A phenylalanine on one of the target's helices marks this site on the DUF4325 domain-containing protein from Myroides. It belongs to a hydrophobic surface, rich in aromatic rings and methionines, bordered by a polar loop. An 86-residue minibinder meets the site with two helices and its N-terminal loop.

Target sequence: MKKIEIQVGDVLVELKFGYGVLRRLSEKWKINSINGVFERFGSFQNKDELGFDQLSTFGDLVQASASNAGFDLDSDDAVDALMVNPEKMQEIVLEFMKSLPKSNEDQKKKQLK

Starting binder: HIVKFSYEQYVSYLRGFERSIATFKRQYAEAEKRGDEKALATLRFHIYDQMALRDGHEYLFTEFMLRNGKTEADAQAVSDALAAEN

Modelled complex:
Amino acid sequence: MKKIEIQVGDVLVELKFGYGVLRRLSEKWKINSINGVFERFGSFQNKDELGFDQLSTFGDLVQASASNAGFDLDSDDAVDALMVNPEKMQEIVLEFMKSLPKSNEDQKKKQLK
Amino acid sequence: HIVKFSYEQYVSYLRGFERSIATFKRQYAEAEKRGDEKALATLRFHIYDQMALRDGHEYLFTEFMLRNGKTEADAQAVSDALAAEN
């Protein structure tokens, strides 16, 4: 799992991905399925303007991954940090997507080796 | 699979992200013409927000295509075609 850090004020906050992020988002958003968590991210396509749901979704992702690494970060502060360095979002989302459990694909790869 | 999207769902999401990226890029170009620095900063954030989601979903889509007997090149061709719609 690749480590990612973001600068929040004078503090370098570590982000840790994996199941712990999914669990934290599931609890915060009250979405009891992994598909439902990902459908929320998919729901932000085809937009003409920035919505508060969209901003809070990224803030919550960063907050959840910071909490998973042991850092206490407010979701709104996470959004503020991303507005300063928005290109960081590409790295964060990619590592989050890469961290997902891959039971069938992992079994297939192991079997071939 | 932990994420159980269909081919059609992936295509719909990717198409939508590409449209949003194109929309925000056009708005960015207009804000440049008028010198609106606050709009440029906001639109830059929007563009990266949507590119991040597009890139993440392209990763998941490529994994989906591989699981279904296709190649990375097959997945990339779909992604490229969707981007070219704009």

All structures and binding outcomes here are computed predictions, not measurements. The phenylalanine is target Phe41, which lies against Leu53 and His57 of the binder's second helix. Each trial modifies the current lead, initially the starting binder.

Trial 1 is p.Ala52Arg+p.Leu53Phe. Versus the current lead, this variant is probably a far weaker binder. On the second helix, Ala52 fits against target Phe58, Met89, Gln90 and Val93, while Leu53 meets target Phe41 and Phe58. The variant cannot be placed reliably. Crowding or a buried charge could be responsible, but neither mutation is isolated.

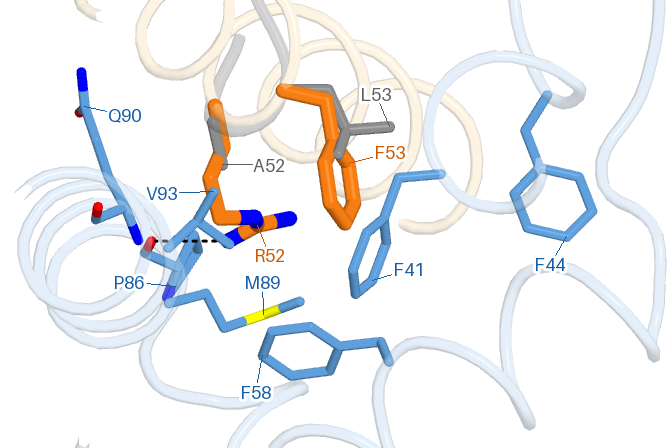
Mutations p.Ala52Arg+p.Leu53Phe near target Phe41, Phe58 and Met89, with old side chains gray, new ones orange and target residues blue. These views use one predicted model apiece and draw its polar contacts as dashes; the text follows the consensus of the predictions, so the two can differ.

Trial 2, p.Phe17His+p.Asp55Gln, is predicted to perform far worse against the target. On the first helix, residue 17 keeps target Gln45 but loses Gly42. On the second, Asp55's hydrogen bond to target Gln90 gives way to one with that residue's backbone, and Gln55 reaches target Leu94. Binder Tyr48, Ala52 and His57 also lose contacts, suggesting a wider disturbance of the fit.

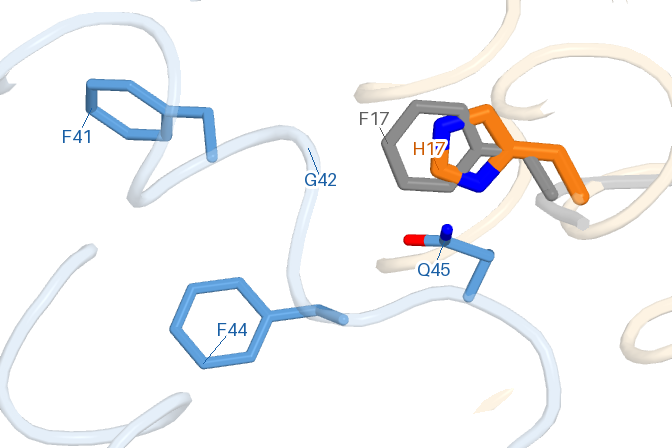
Mutation p.Phe17His near target Gly42 and Gln45.

In trial 3, with p.Val3Arg+p.Leu53Lys, affinity will probably fall steeply. Val3, in the binder's loop, rests on target Phe38, and Leu53 on target Phe41 and Phe58. No dependable complex emerges after the change, plausibly because both mutations push charge against aromatic surface.

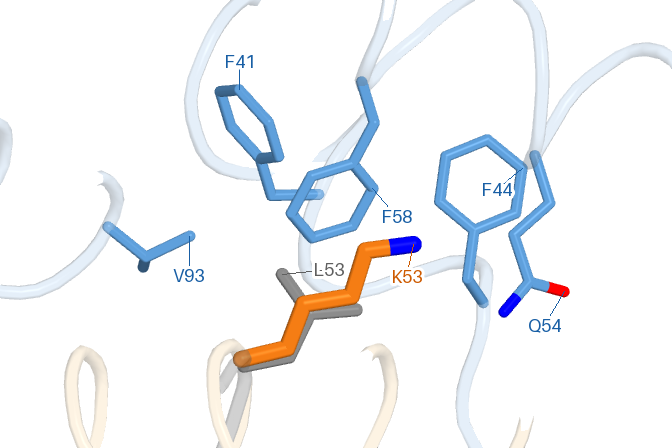
Mutation p.Leu53Lys, overlaid on the lead's pose, near target Phe41 and Phe58.

Trial 4, p.Met51Lys, performs on par with the current lead in the prediction. Both side chains lie against target Gln90, so lysine's long hydrocarbon stem may substitute for methionine. A mutation that merely ties is not carried forward.

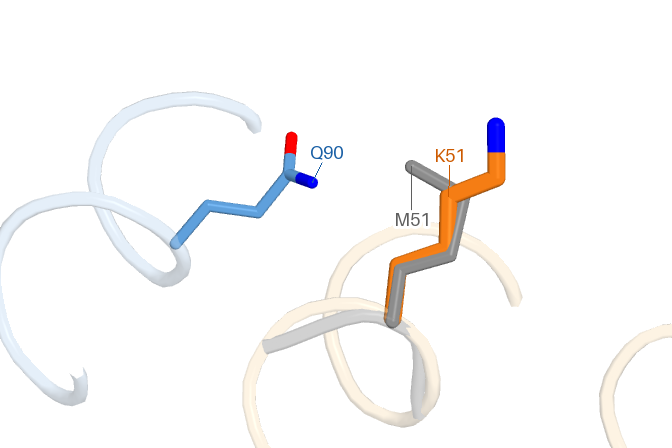
Mutation p.Met51Lys beside target Gln90.

Trial 5, p.His46Leu, probably gives an equally good binder. At this second-helix position, leucine keeps histidine's packing against target Leu50 but gives up the hydrogen bond to its backbone. Either that bond is worth little, or new contact between binder Leu53 and target Phe44 may compensate.

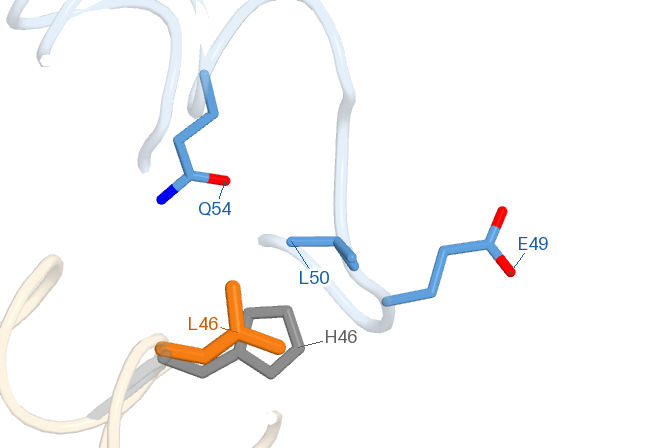
Mutation p.His46Leu near target Leu50 and Gln54.

Trial 6, p.Tyr13Asn+p.Arg44Val, is expected to fare far worse than the current lead. Tyr13, on the first helix, covers target Gly42. Arg44, on the second, touches target Pro86 and forms a salt bridge with Glu87. The variant has no convincing placement, and losing the ring, the charge or both could explain why.

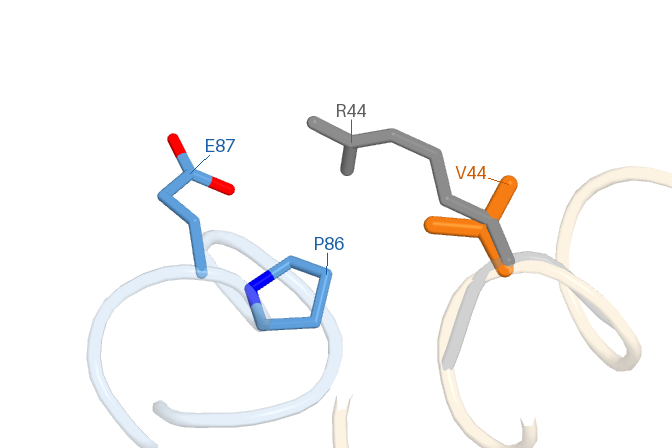
Mutation p.Arg44Val, overlaid on the lead's pose, near target Pro86 and Glu87.

In trial 7, with p.Tyr59Asp, affinity is predicted to drop sharply. Tyr59 extends from the second helix across target Leu94, Met97 and Lys98; with aspartate, the binding geometry becomes uncertain. A short carboxylate presumably cannot cover this patch and is costly to remove from water.

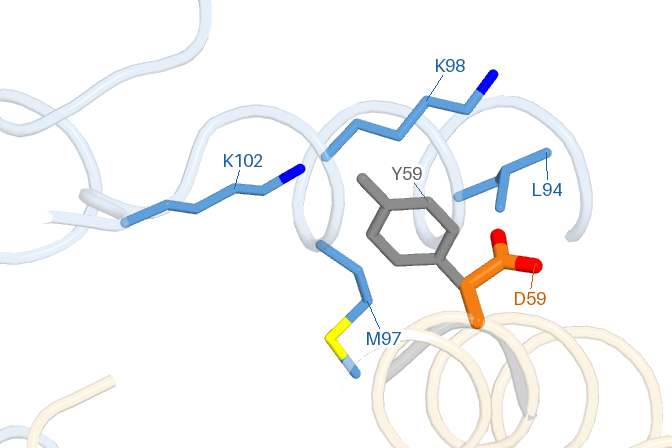
Mutation p.Tyr59Asp, overlaid on the lead's pose, near target Leu94, Met97 and Lys98.

Trial 8, p.Ser20Ala+p.Tyr59Asp, probably yields a much weaker binder than the current lead. On the first helix, alanine loses Ser20's hydrogen bonds to the backbone of target Asn46 and Lys47. Asp59 leaves the tyrosine's patch and only grazes target Lys109, while binder Gly16, Arg44 and Asp49 lose polar contacts. Since p.Tyr59Asp is damaging alone, the cost of p.Ser20Ala remains unknown.

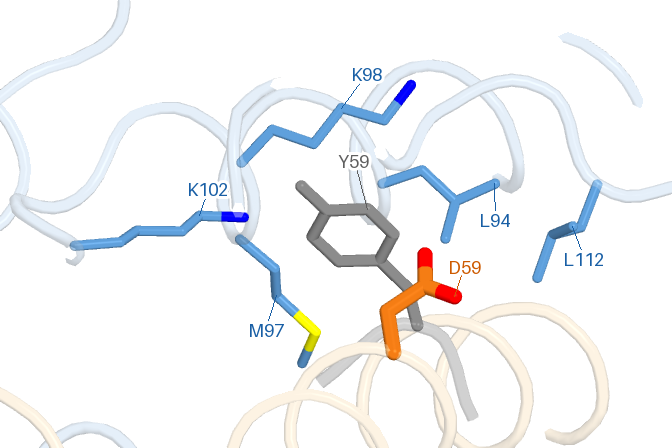
Mutation p.Tyr59Asp with target Leu94, Met97 and Lys98.

Trial 9, p.Ile2Leu, is predicted to match the current lead. This binder loop residue keeps target Ile34 and Pro101 but loses Leu100, so its exact branching seems unimportant.

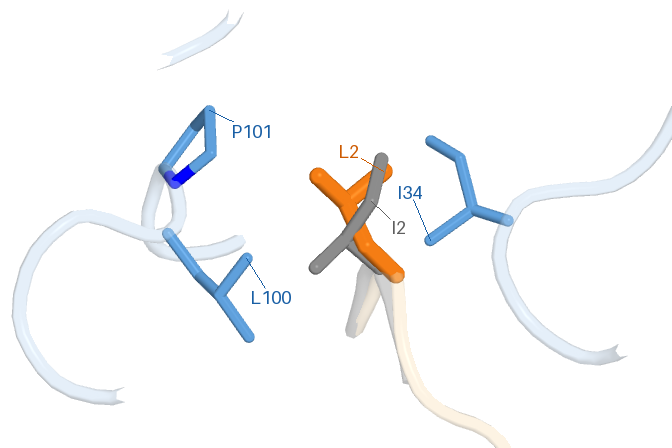
Mutation p.Ile2Leu near target Ile34, Leu100 and Pro101.

In trial 10, with p.Leu53Ile, affinity will probably stay put. Isoleucine still meets target Phe41 and Phe58, although binder Phe24 and Asp49 lose some packing. A similar aliphatic side chain appears to suit position 53; phenylalanine and lysine come only in paired mutations and cannot be judged separately.

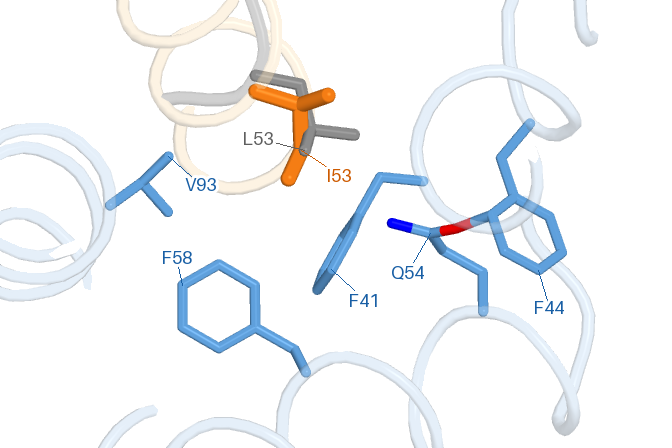
Mutation p.Leu53Ile near target Phe41 and Phe58.

Trial 11, p.His57Phe, performs better than the current lead in the prediction. Histidine touches only target Phe41, whereas phenylalanine also reaches Gly42 and Met97. A larger, nonpolar ring likely suits this hydrophobic surface well enough to outweigh packing lost by binder Phe17 and Phe24. This variant becomes the current lead.

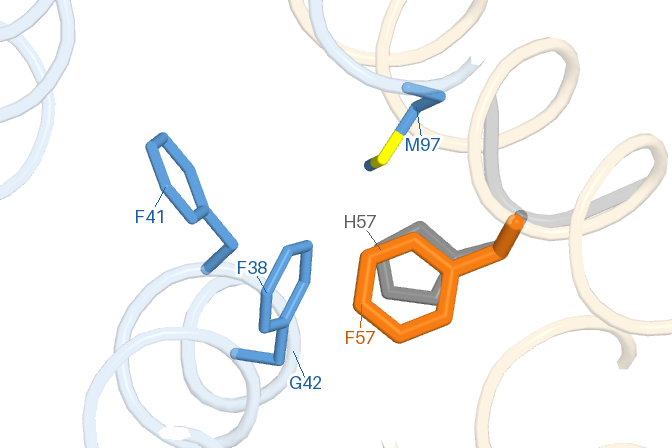
Mutation p.His57Phe near target Phe41, Gly42 and Met97.

Trial 12, p.Arg67Glu, probably binds as well as the new lead. Farther along the second helix, Arg67 has no persistent partner, while glutamate sits near the like charge of target Asp106. Surrounding water may soften the repulsion.

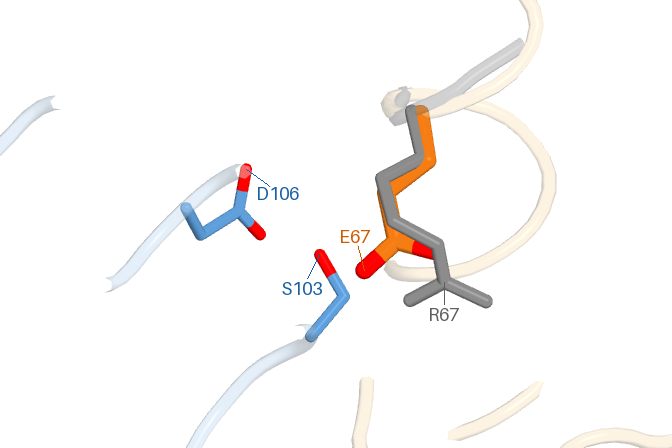
Mutation p.Arg67Glu near target Ser103 and Asp106.

Trial 13, p.His46Ala, is predicted to outperform the current lead. In that lead, His46 touches target Leu50 without a hydrogen bond, and alanine preserves the contact. Binder Phe17, Thr23 and Phe24 gain packing against target Gly42, Asp48 and Lys47, respectively, while binder Phe24 and Asp49 lose target Leu50. Since leucine only ties in the earlier background, small size may be what lets the first helix settle against the target loop. The mutation joins p.His57Phe in the current lead.

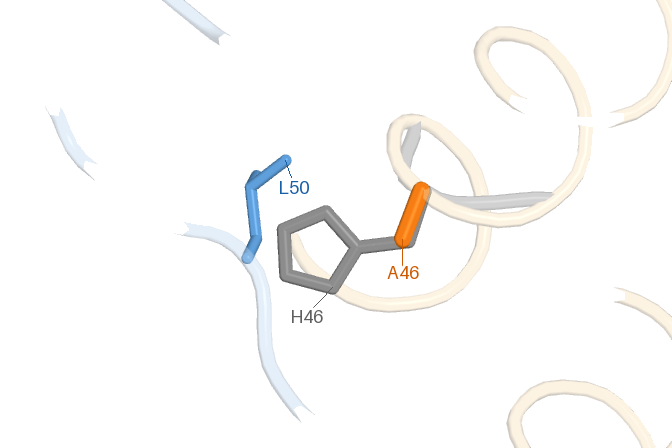
Mutation p.His46Ala beside target Leu50.

In trial 14, with p.Lys4Thr, affinity is expected to hold steady. The binder loop keeps its backbone hydrogen bond to target Asn35, and threonine adds a side-chain bond. Such a bond may gain little because it replaces one to water.

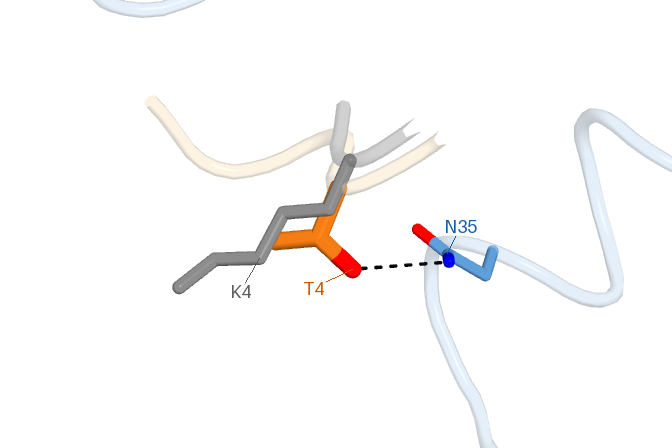
Mutation p.Lys4Thr beside target Asn35.

Trial 15, p.Thr23Asn, is probably as good a binder as the current lead. This first-helix residue exchanges packing against target Asp48 for a hydrogen bond to the backbone of target Lys47, apparently an even trade.

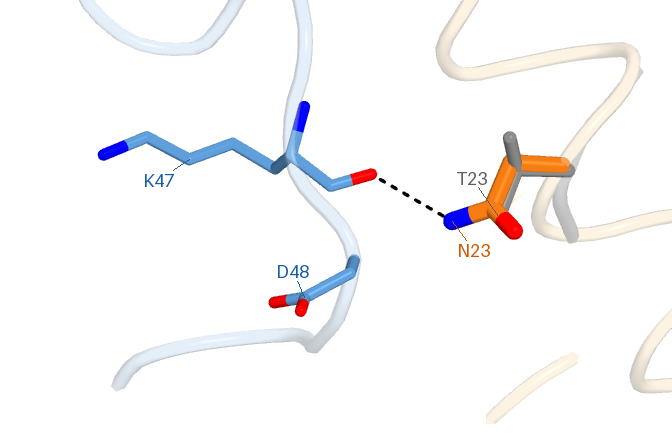
Mutation p.Thr23Asn near target Lys47 and Asp48.

Trial 16, p.Glu63Lys, is predicted to perform on par with the current lead. Glu63, on the second helix, only brushes target Lys102, and lysine finds no lasting partner. There seems to be little interaction to lose.

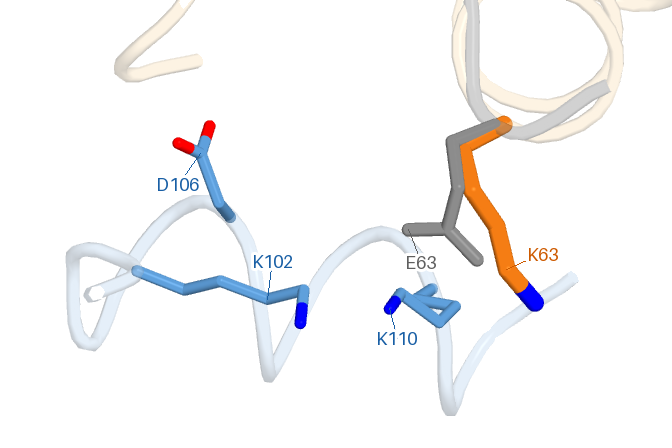
Mutation p.Glu63Lys near target Lys102 and Asp106.

In trial 17, with p.His1Ser+p.Asp49Gly, affinity will probably increase. Binder His1 skims target Ser103 and Asp106, whereas Ser1 hydrogen-bonds to Asp106 through its backbone. On the second helix, Asp49 bonds to target Gln54 and presses against Phe58 and Met89; glycine scarcely reaches them. Binder Phe45 gains contact with target Phe58, and binder Arg67 forms a salt bridge with target Asp106. Removing a carboxylate from hydrophobic surroundings may help, but the credit cannot be divided. Both mutations are kept.

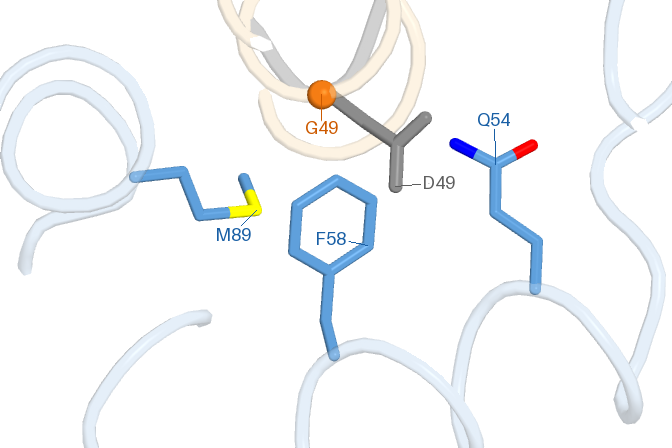
Mutation p.Asp49Gly near target Gln54, Phe58 and Met89.

The best design overall carries p.His1Ser+p.His46Ala+p.Asp49Gly+p.His57Phe. Its interface is confidently modelled, and it is predicted to bind far better than the starting binder.

Final binder: SIVKFSYEQYVSYLRGFERSIATFKRQYAEAEKRGDEKALATLRFAIYGQMALRDGFEYLFTEFMLRNGKTEADAQAVSDALAAEN

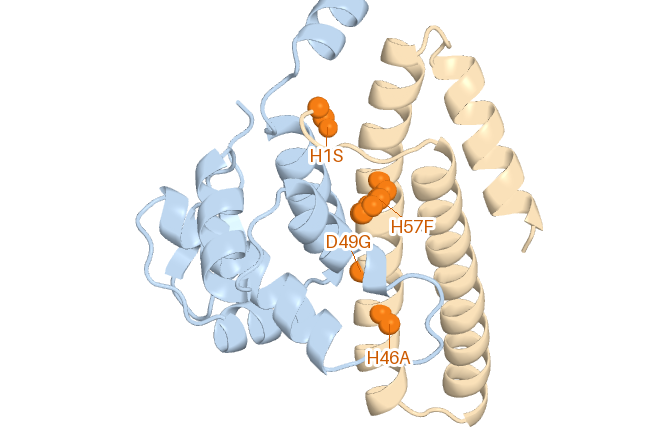
The final complex, with the target pale blue, the binder pale orange and side chains that differ from the start as orange spheres.

For this target, the predictions favor a hydrophobic face on the binder's second helix. Aromatic side chains carry much of it: Phe57 against target Phe41 and Met97, Tyr59 across target Leu94 and Lys98, and, judging from contacts alone, Phe45 against target Leu55 and Phe58. Binder position 53 accepts leucine or isoleucine, and the best design keeps 46, 49 and 52 small, although only 46 is tested alone. Its first helix retains Tyr13 and Phe17 over target Gly42, with Ser20 bonding to the target loop's backbone.

The predictions disfavor aspartate at binder position 59, and the paired mutations caution against charge at 3, 52 or 53 and against polar replacements for the first helix's rings. Binder positions 2, 4, 23, 51, 63 and 67 tolerate the substitutions tried. Close nonpolar fit appears to matter more here than an added hydrogen bond at the edge.